# Designing a minibinder against a putative Fis-like protein

The target was a putative Fis-like DNA-binding protein from Moraxella lincolnii.

Target sequence: MSTALFNQHTTSTPPIVQATTLASFTEQRLQDYFLQLDGNKPSQLYEMVIQQVEQPLIKVVLQQTHNNQSEAAKILGISRGTLRKKMALFGML

The starting design, an 88-residue minibinder: SLSPYTRAFEIGARLAEKGGPNAAPDAFNLGLPYATLGQQVLERAEAGEPMSAEEFRRKIARILRKNYPEYAEEGEEAARRFYELLRQ

Predicted starting complex, target first:
């Protein structure tokens, strides 16, 4: 055991992990969310969470393409029609 | 029209800013109650059984007082303003 003195304490929780990955950050936030609901039940959680990633993703790609929607759609791997639908949802049109 | 989740998470971000630079990870979780309960406001209005402003504020306050007490006062005021936006 090269790390026999490694950990004499279990932490009750890690500090908020400065996200080692997007996946681990998202998982931790949602685990906390489900503990914090106080009897309220989520609906539309998929869209609620996914939109938080989609909005900045689209924003950054549009910036990189100087608002060229056709090129942005290519980079994103979605149709231009789908991109415009999401842009309308986020008030970017 | 604008997504109500965009507005809810803007509230979370604004609240987290008041907690200082180390509170940035809280922004997501501070926004989630507004997104969750805001969606309920919209759903109940569509169903003809609207949630009152006071019920909305009370539900937000309970979550914040239990989990983020340092944000509860300002978060209740944000709830009042957000409800008005949802019910325009």
């Amino acid at each position: 055991m090269s790390t026999a003195l490694f950990n004499q304490h279990t932490t009750s929780t890690p500090p908020i992990v400065q996200a080692t990955t997007l996946a681990s950050f998202t998982e931790q936030r949602l685990q906390d969310y489900f503990l914090q609901l106080d009897g309220n039940k989520p609906s539309q959680l998929y869209e609620m969470v996914i939109q938080q990633v989609e909005q900045p993703l689209i924003k950054v790609v549009l910036q990189q393409t100087h608002n060229n929607q056709s090129e942005a759609a290519k980079i994103l791997g979605i149709s231009r029609g789908t991109l415009r639908k999401k842009m309308a949802l986020f008030g970017m049109l | 029209s604008l997504s109500p989740y965009t507005r809810a998470f803007e509230i979370g971000a604004r609240l987290a800013e008041k907690g200082g630079p180390n509170a940035a990870p809280d922004a997501f979780n501070l926004g989630l109650p507004y997104a969750t309960l805001g969606q309920q406001v919209l759903e109940r209005a569509e169903a003809g059984e609207p949630m009152s402003a006071e019920e909305f504020r009370r539900k937000i306050a309970r979550i914040l007082r239990k989990n983020y007490p340092e944000y509860a006062e300002e978060g209740e005021e944000a709830a009042r303003r957000f409800y008005e936006l949802l019910r325009q």

The site was mostly helical. It included the target helix bearing R29, Y33 and Q36, the loop from D38 to Q44, the next helix from L45 to Q55, and L89 and F90 near the C terminus. The binder met this surface with its N-terminal loop, its first three helices and the loop residue Y68.

All structures and effects on binding described here were predicted by computation, not measured. Each step made one substitution in the best design so far and was compared with that design.

## 1. N29Y

N29Y was predicted to diminish binding sharply. Binder N29, in helix 2, had rested against target R29 and hydrogen-bonded to both its backbone and its side chain. With tyrosine, the binder could not be placed reliably on the target. The bulky ring probably could not reproduce the small amide's close polar fit, and N29 stayed.

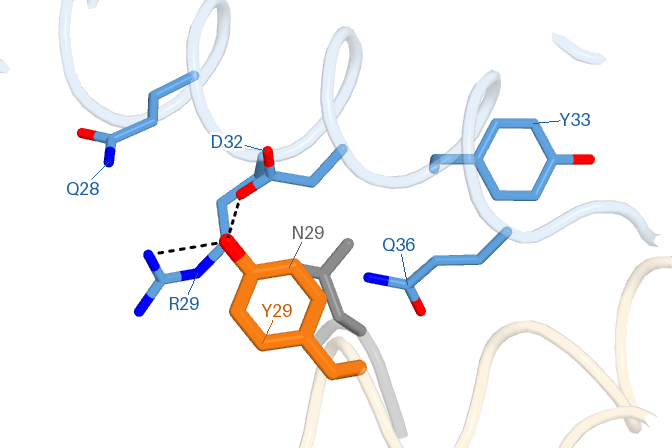
N29Y beside target Q28, R29, D32, Y33 and Q36, with the old side chain in gray, the new one in orange and target residues in blue. Dashes in these pictures mark polar contacts in a single prediction; the text follows the consensus of the predictions, so the two can differ.

## 2. P21E

P21E was predicted to be neutral. Neither proline nor glutamate made a lasting contact with the target from this binder loop, so the added charge apparently had nothing to act on. Proline was retained.

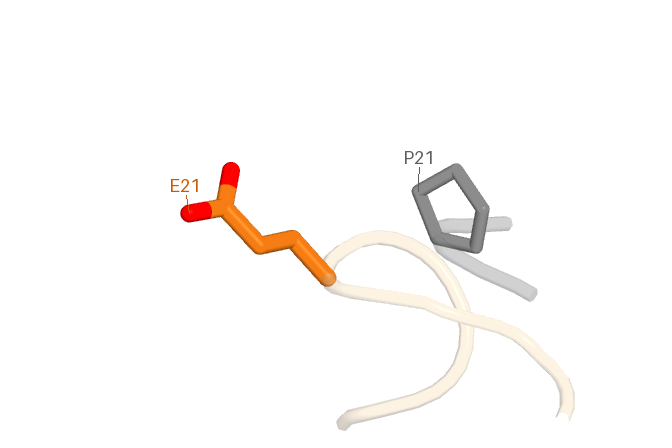
P21E, with no target residue near enough to be drawn.

## 3. Y5W

Y5W left predicted affinity about the same. In binder helix 1, tyrosine had lain against target E47, M48 and Q51. Tryptophan kept those partners and also reached Q44, but the wider coverage brought no clear advantage and was not adopted.

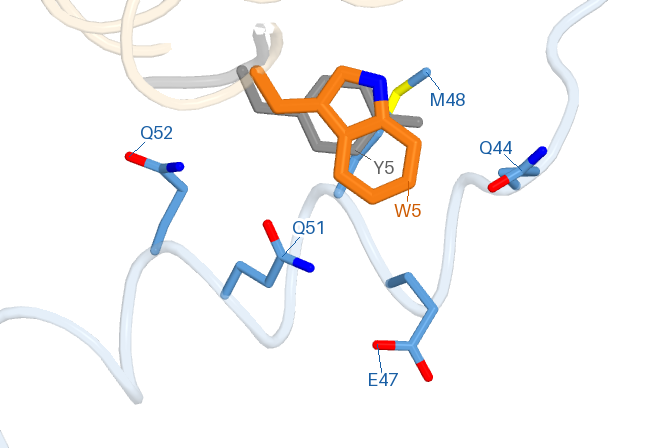
Y5W with target Q44, E47, M48, Q51 and Q52.

## 4. F9M

F9M underperformed in silico. The phenylalanine in binder helix 1 had spanned target M48 and Q52, whereas methionine reached only Q52. Binder Y5 also lost contact with target E47. A flexible chain may have filled this space less well than a rigid ring, and F9 remained.

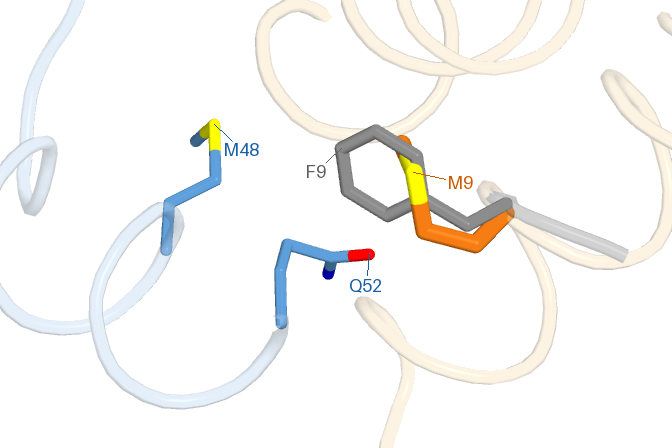
F9M next to target M48 and Q52.

## 5. N29E

N29E was disfavored by the calculation. Glutamate formed a salt bridge with target R29, as did binder D26, but the asparagine's hydrogen bonds disappeared and the new charge sat near the acidic target D32. Binder Y68 also lost its packing against target Q36.

Together with N29Y, this suggested that the amide mattered: it can donate a hydrogen bond to a backbone carbonyl, which a carboxylate cannot. Asparagine was kept.

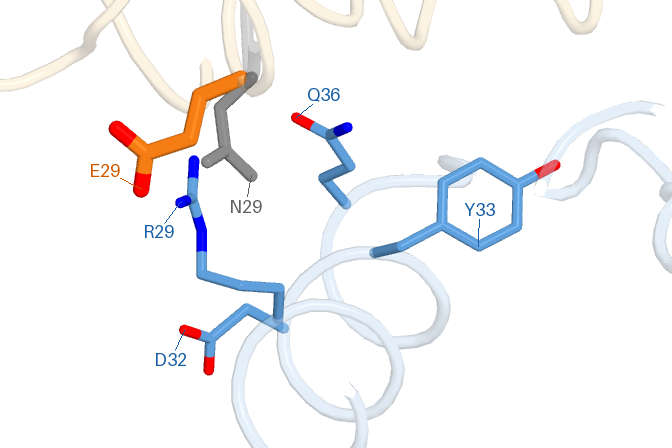
N29E among target R29, D32, Y33 and Q36.

## 6. E10R

E10R was predicted to boost binding. The glutamate in binder helix 1 had made no consistent target contact, and arginine only grazed target Q55 and F90. Elsewhere, binder F28 gained contact with target L30, and binder Q39 with target M48, while binder F9 lost M48.

The charge reversal or this repacking may have helped, but the contacts did not settle the cause. E10R was carried forward in the best design so far.

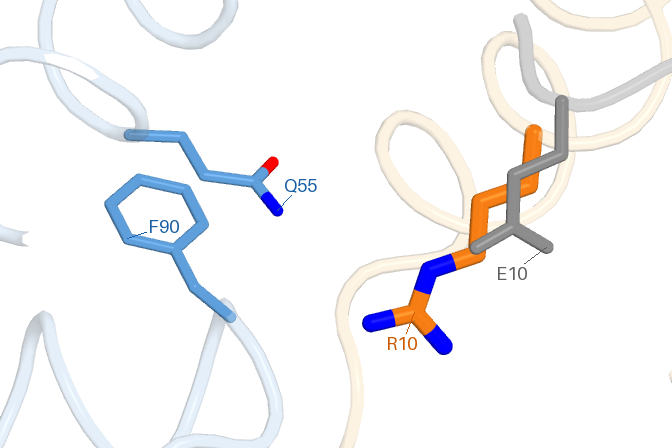
E10R near target Q55 and F90.

## 7. G12A

With G12A, predicted affinity fell. Neither residue at this position in binder helix 1 engaged the target steadily, so the contacts offered no explanation. Alanine usually suits helices, but its methyl group might have crowded the binder's own core. Glycine stayed.

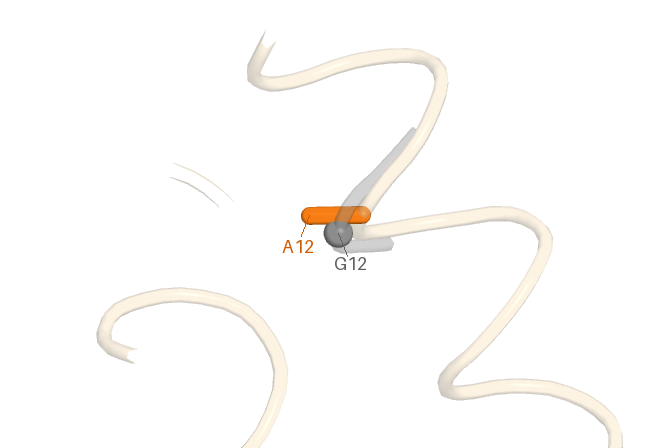
G12A, with no target residue within drawing distance.

## 8. N67E

N67E was predicted to be strongly deleterious and was discarded. Binder N67, in helix 3, had leaned on target Q36, and the variant gave no dependable model of the complex. A longer, negatively charged side chain was perhaps a poor match for a region flanked by target D32 and D38.

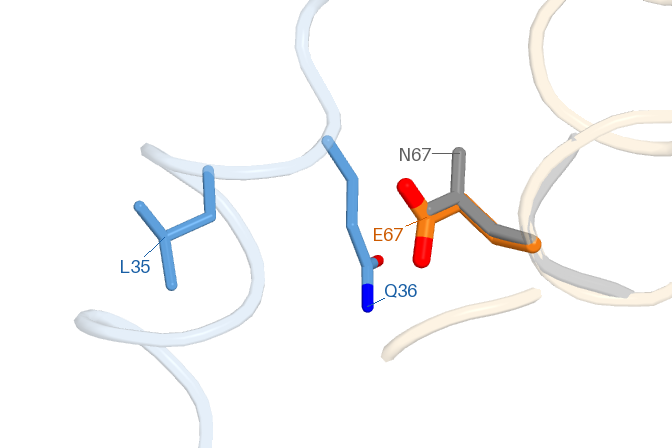
N67E laid onto the earlier design's pose, with target L35 and Q36.

## 9. L2Q

The calculation disfavored L2Q. Leucine in the binder's N-terminal loop had nestled against target F90, whereas glutamine merely brushed L89 and F90. The contact changes seen at binder F9, F28 and Q39 in step 6 also reversed. A polar amide was probably a poorer partner for this hydrophobic patch, and L2 was retained.

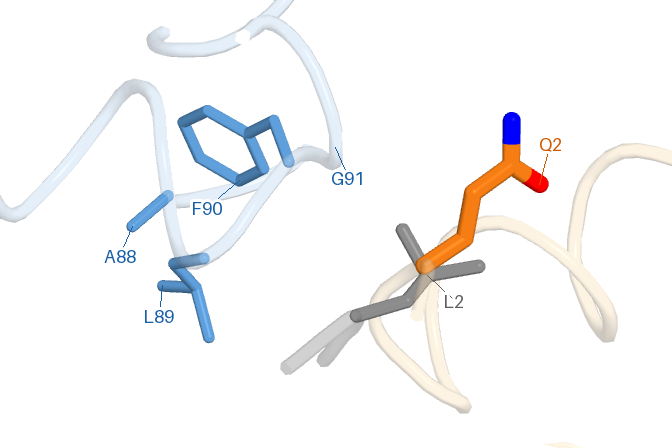
L2Q alongside target A88, L89, F90 and G91.

## 10. S3Y

S3Y was predicted to diminish binding. In the same binder loop, serine had hydrogen-bonded to target Q51 and sat against target L89, with a hydrogen bond joining their backbones. Tyrosine exchanged all this for contact with target F90. Binder L2 lost F90, and binder R62 lost its packing against target D38. The ring seemed to dislodge a closely fitted loop, and serine stayed.

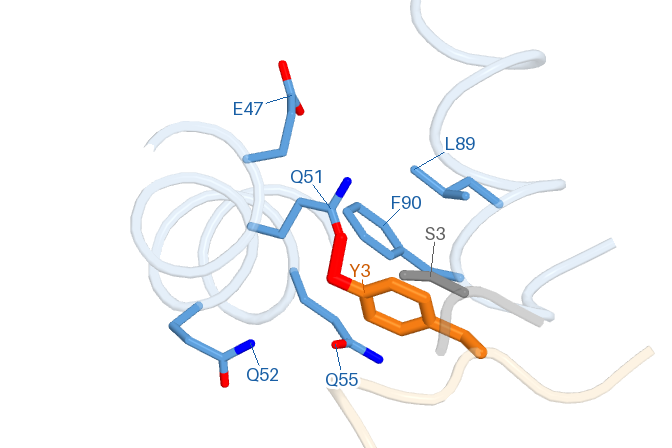
S3Y with target E47, Q51, Q52, Q55, L89 and F90.

## 11. L32K

Predicted affinity fell steeply with L32K, which was dropped. Leucine in binder helix 2 had pressed against target Y33, and the lysine variant had no trustworthy bound arrangement. A likely reason was the cost of removing a charged group from water to occupy a largely nonpolar spot.

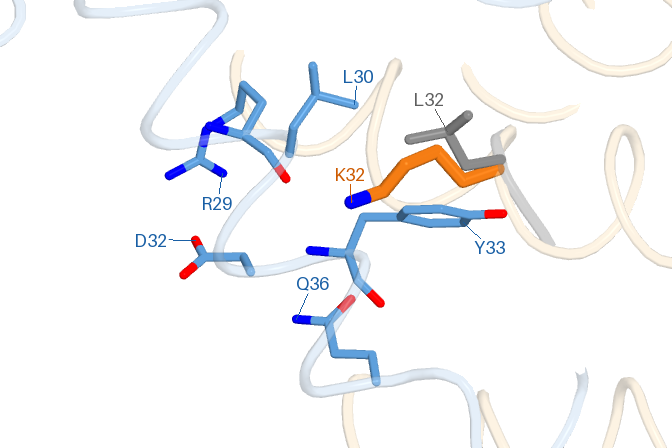
L32K superimposed on the earlier design's pose, with target R29, L30, D32, Y33 and Q36.

## 12. P33I

P33I outperformed the best design so far by a wide margin in silico. Proline in binder helix 2 had lacked a regular target partner, and isoleucine only skimmed target Y33 and Q36. More changed nearby: binder P25 gained target F25 and R29, and binder F28 shifted from target L30 and Q52 to F25. Binder N29 lost its hydrogen bond to the target R29 side chain.

Proline lacks a backbone NH and tends to bend helices, so replacing it may have let helix 2 settle differently against the target. P33I was carried forward with E10R.

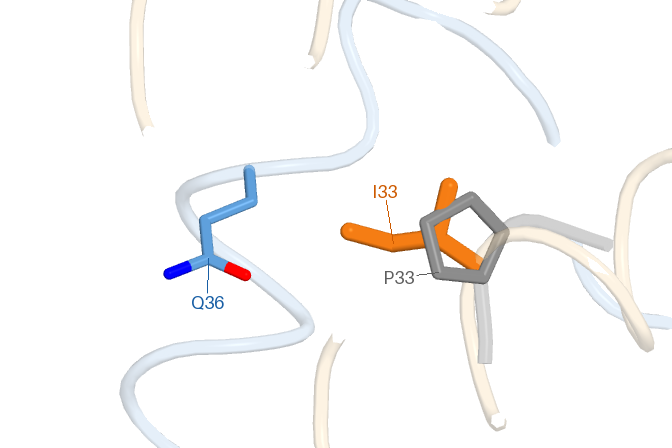
P33I beside target Q36.

## 13. T36V

T36V was strongly disfavored by the calculation. Threonine in binder helix 2 had hydrogen-bonded to target Y33 and touched P42. Valine, similar in shape but lacking the hydroxyl, made packing contacts with target Y33, P42 and M48. Binder Y5, F28 and I33 gained contacts too, while binder N29 lost a hydrogen bond it had been making to target Q36.

The extra packing apparently could not repay the lost hydrogen bonds. T36 was kept.

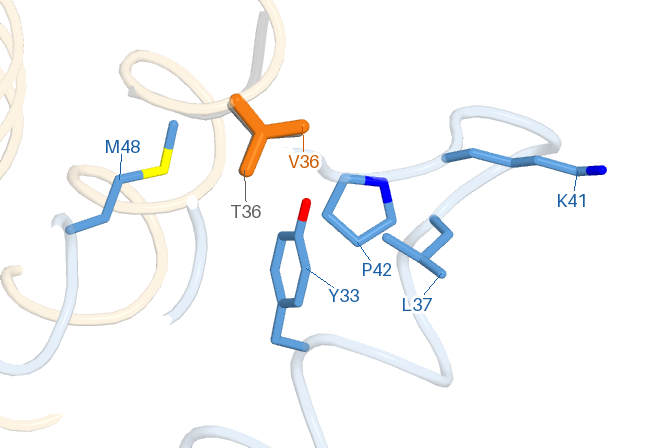
T36V among target Y33, L37, K41, P42 and M48.

## 14. L32E

L32E was predicted to be deleterious. Glutamate kept the leucine's contact with target Y33, reached M48 and V49, and hydrogen-bonded to Q52. Binder T6 gained contacts with target L89 and F90, and binder F9 regained target M48.

These gains did not account for the outcome. As with lysine, burying a charge among nonpolar side chains was the likely cost, and leucine remained.

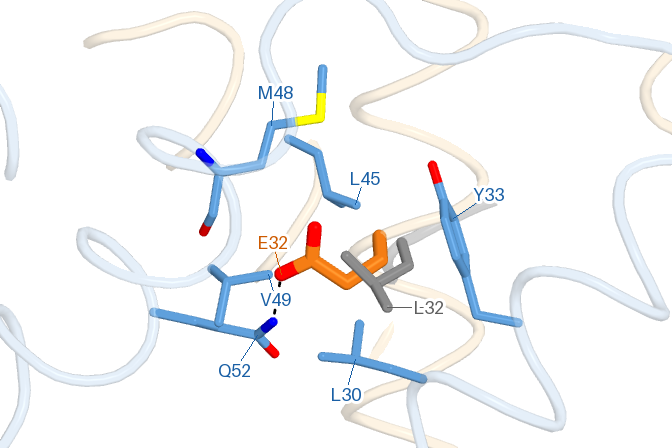
L32E surrounded by target L30, Y33, L45, M48, V49 and Q52.

## 15. A24L

A24L made little difference to predicted affinity. Alanine in binder helix 2 had scarcely reached target F25, and leucine made fuller contact. However, binder L2 lost target F90, and binder S3 lost its hydrogen bonds to target Q51 and L89. The gain and losses may have canceled, and A24 stayed.

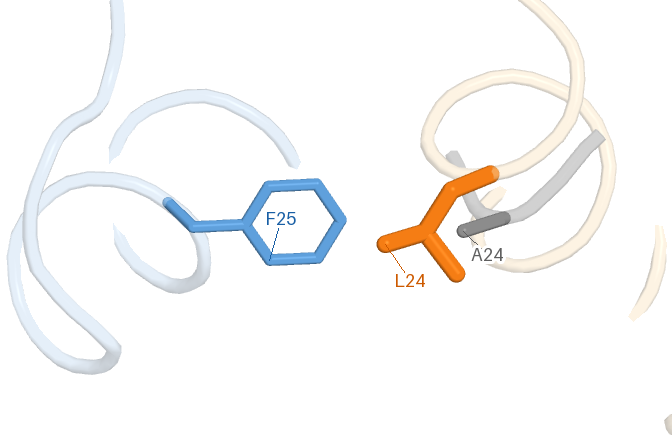
A24L next to target F25.

## 16. L37D

L37D underperformed severely in silico and was set aside. Leucine in binder helix 2 had lain against N40 in the target loop; with aspartate, the binder's placement became uncertain. The short, charged side chain removed nonpolar surface and may also have been repelled by D38 in that loop.

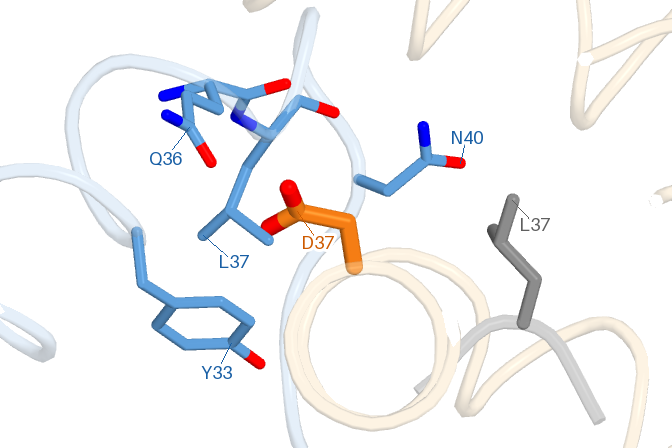
L37D overlaid on the earlier design's pose, with target Y33, Q36, L37 and N40.

## 17. Y5F

Y5F was neutral in the calculation and was not adopted. Phenylalanine preserved the tyrosine's contacts with target E47 and M48 and added Q44. Binder F28 regained target Q52, while binder S3 lost its hydrogen bond to target Q51 and binder Q39 lost target M48. As with Y5W, the tyrosine hydroxyl appeared dispensable.

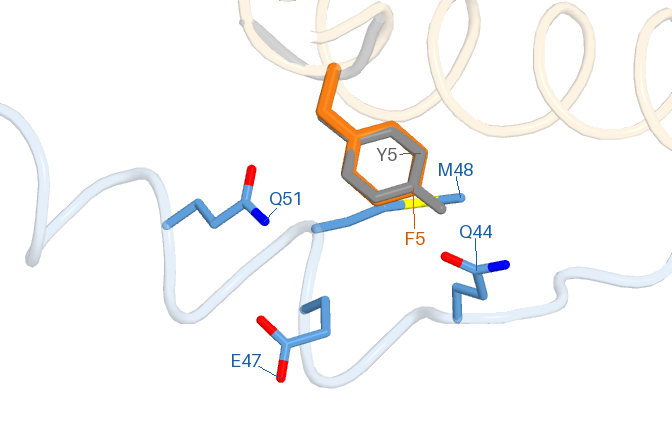
Y5F with target Q44, E47, M48 and Q51.

## The final design and what the target favored

The best design overall carried E10R+P33I and was predicted to bind far better than the start.

Final sequence: SLSPYTRAFRIGARLAEKGGPNAAPDAFNLGLIYATLGQQVLERAEAGEPMSAEEFRRKIARILRKNYPEYAEEGEEAARRFYELLRQ

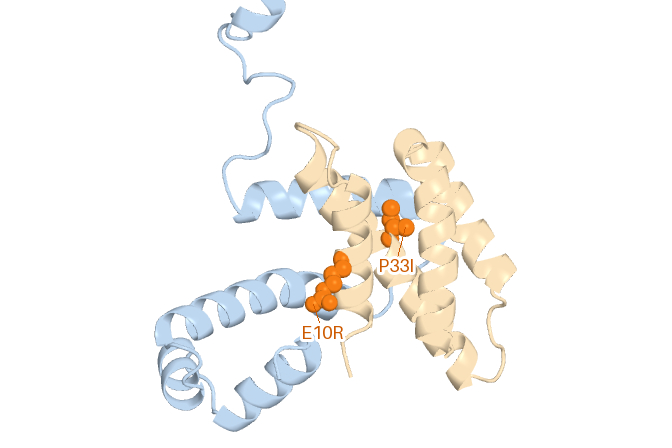
The whole final complex, with the target in pale blue, the binder in pale orange and the side chains of E10R+P33I as orange spheres.

Binder helix 2 carried much of the modelled interface. The predictions favored a small amide at position 29 against target R29 and Q36, and nonpolar leucines at 32 and 37 against target Y33 and N40, respectively. They also favored a hydroxyl at 36 to hydrogen-bond with target Y33. Isoleucine in place of proline at 33 gave the largest predicted gain, possibly by bringing binder P25 and F28 onto target F25.

Elsewhere in the binder, the calculation preferred leucine at 2 against target F90, a compact serine at 3 beside target Q51 and L89, phenylalanine at 9 against target Q52, and asparagine at 67 against target Q36. Position 5 accepted each aromatic residue tried. Arginine at 10 and glycine at 12 were preferred despite little or no direct contact.

The predictions argued against charges of either sign at binder position 32, acids at 29, 37 and 67, and bulky rings at 3 and 29. They favored preserving well-placed hydrogen bonds and nonpolar fits over simply adding contacts.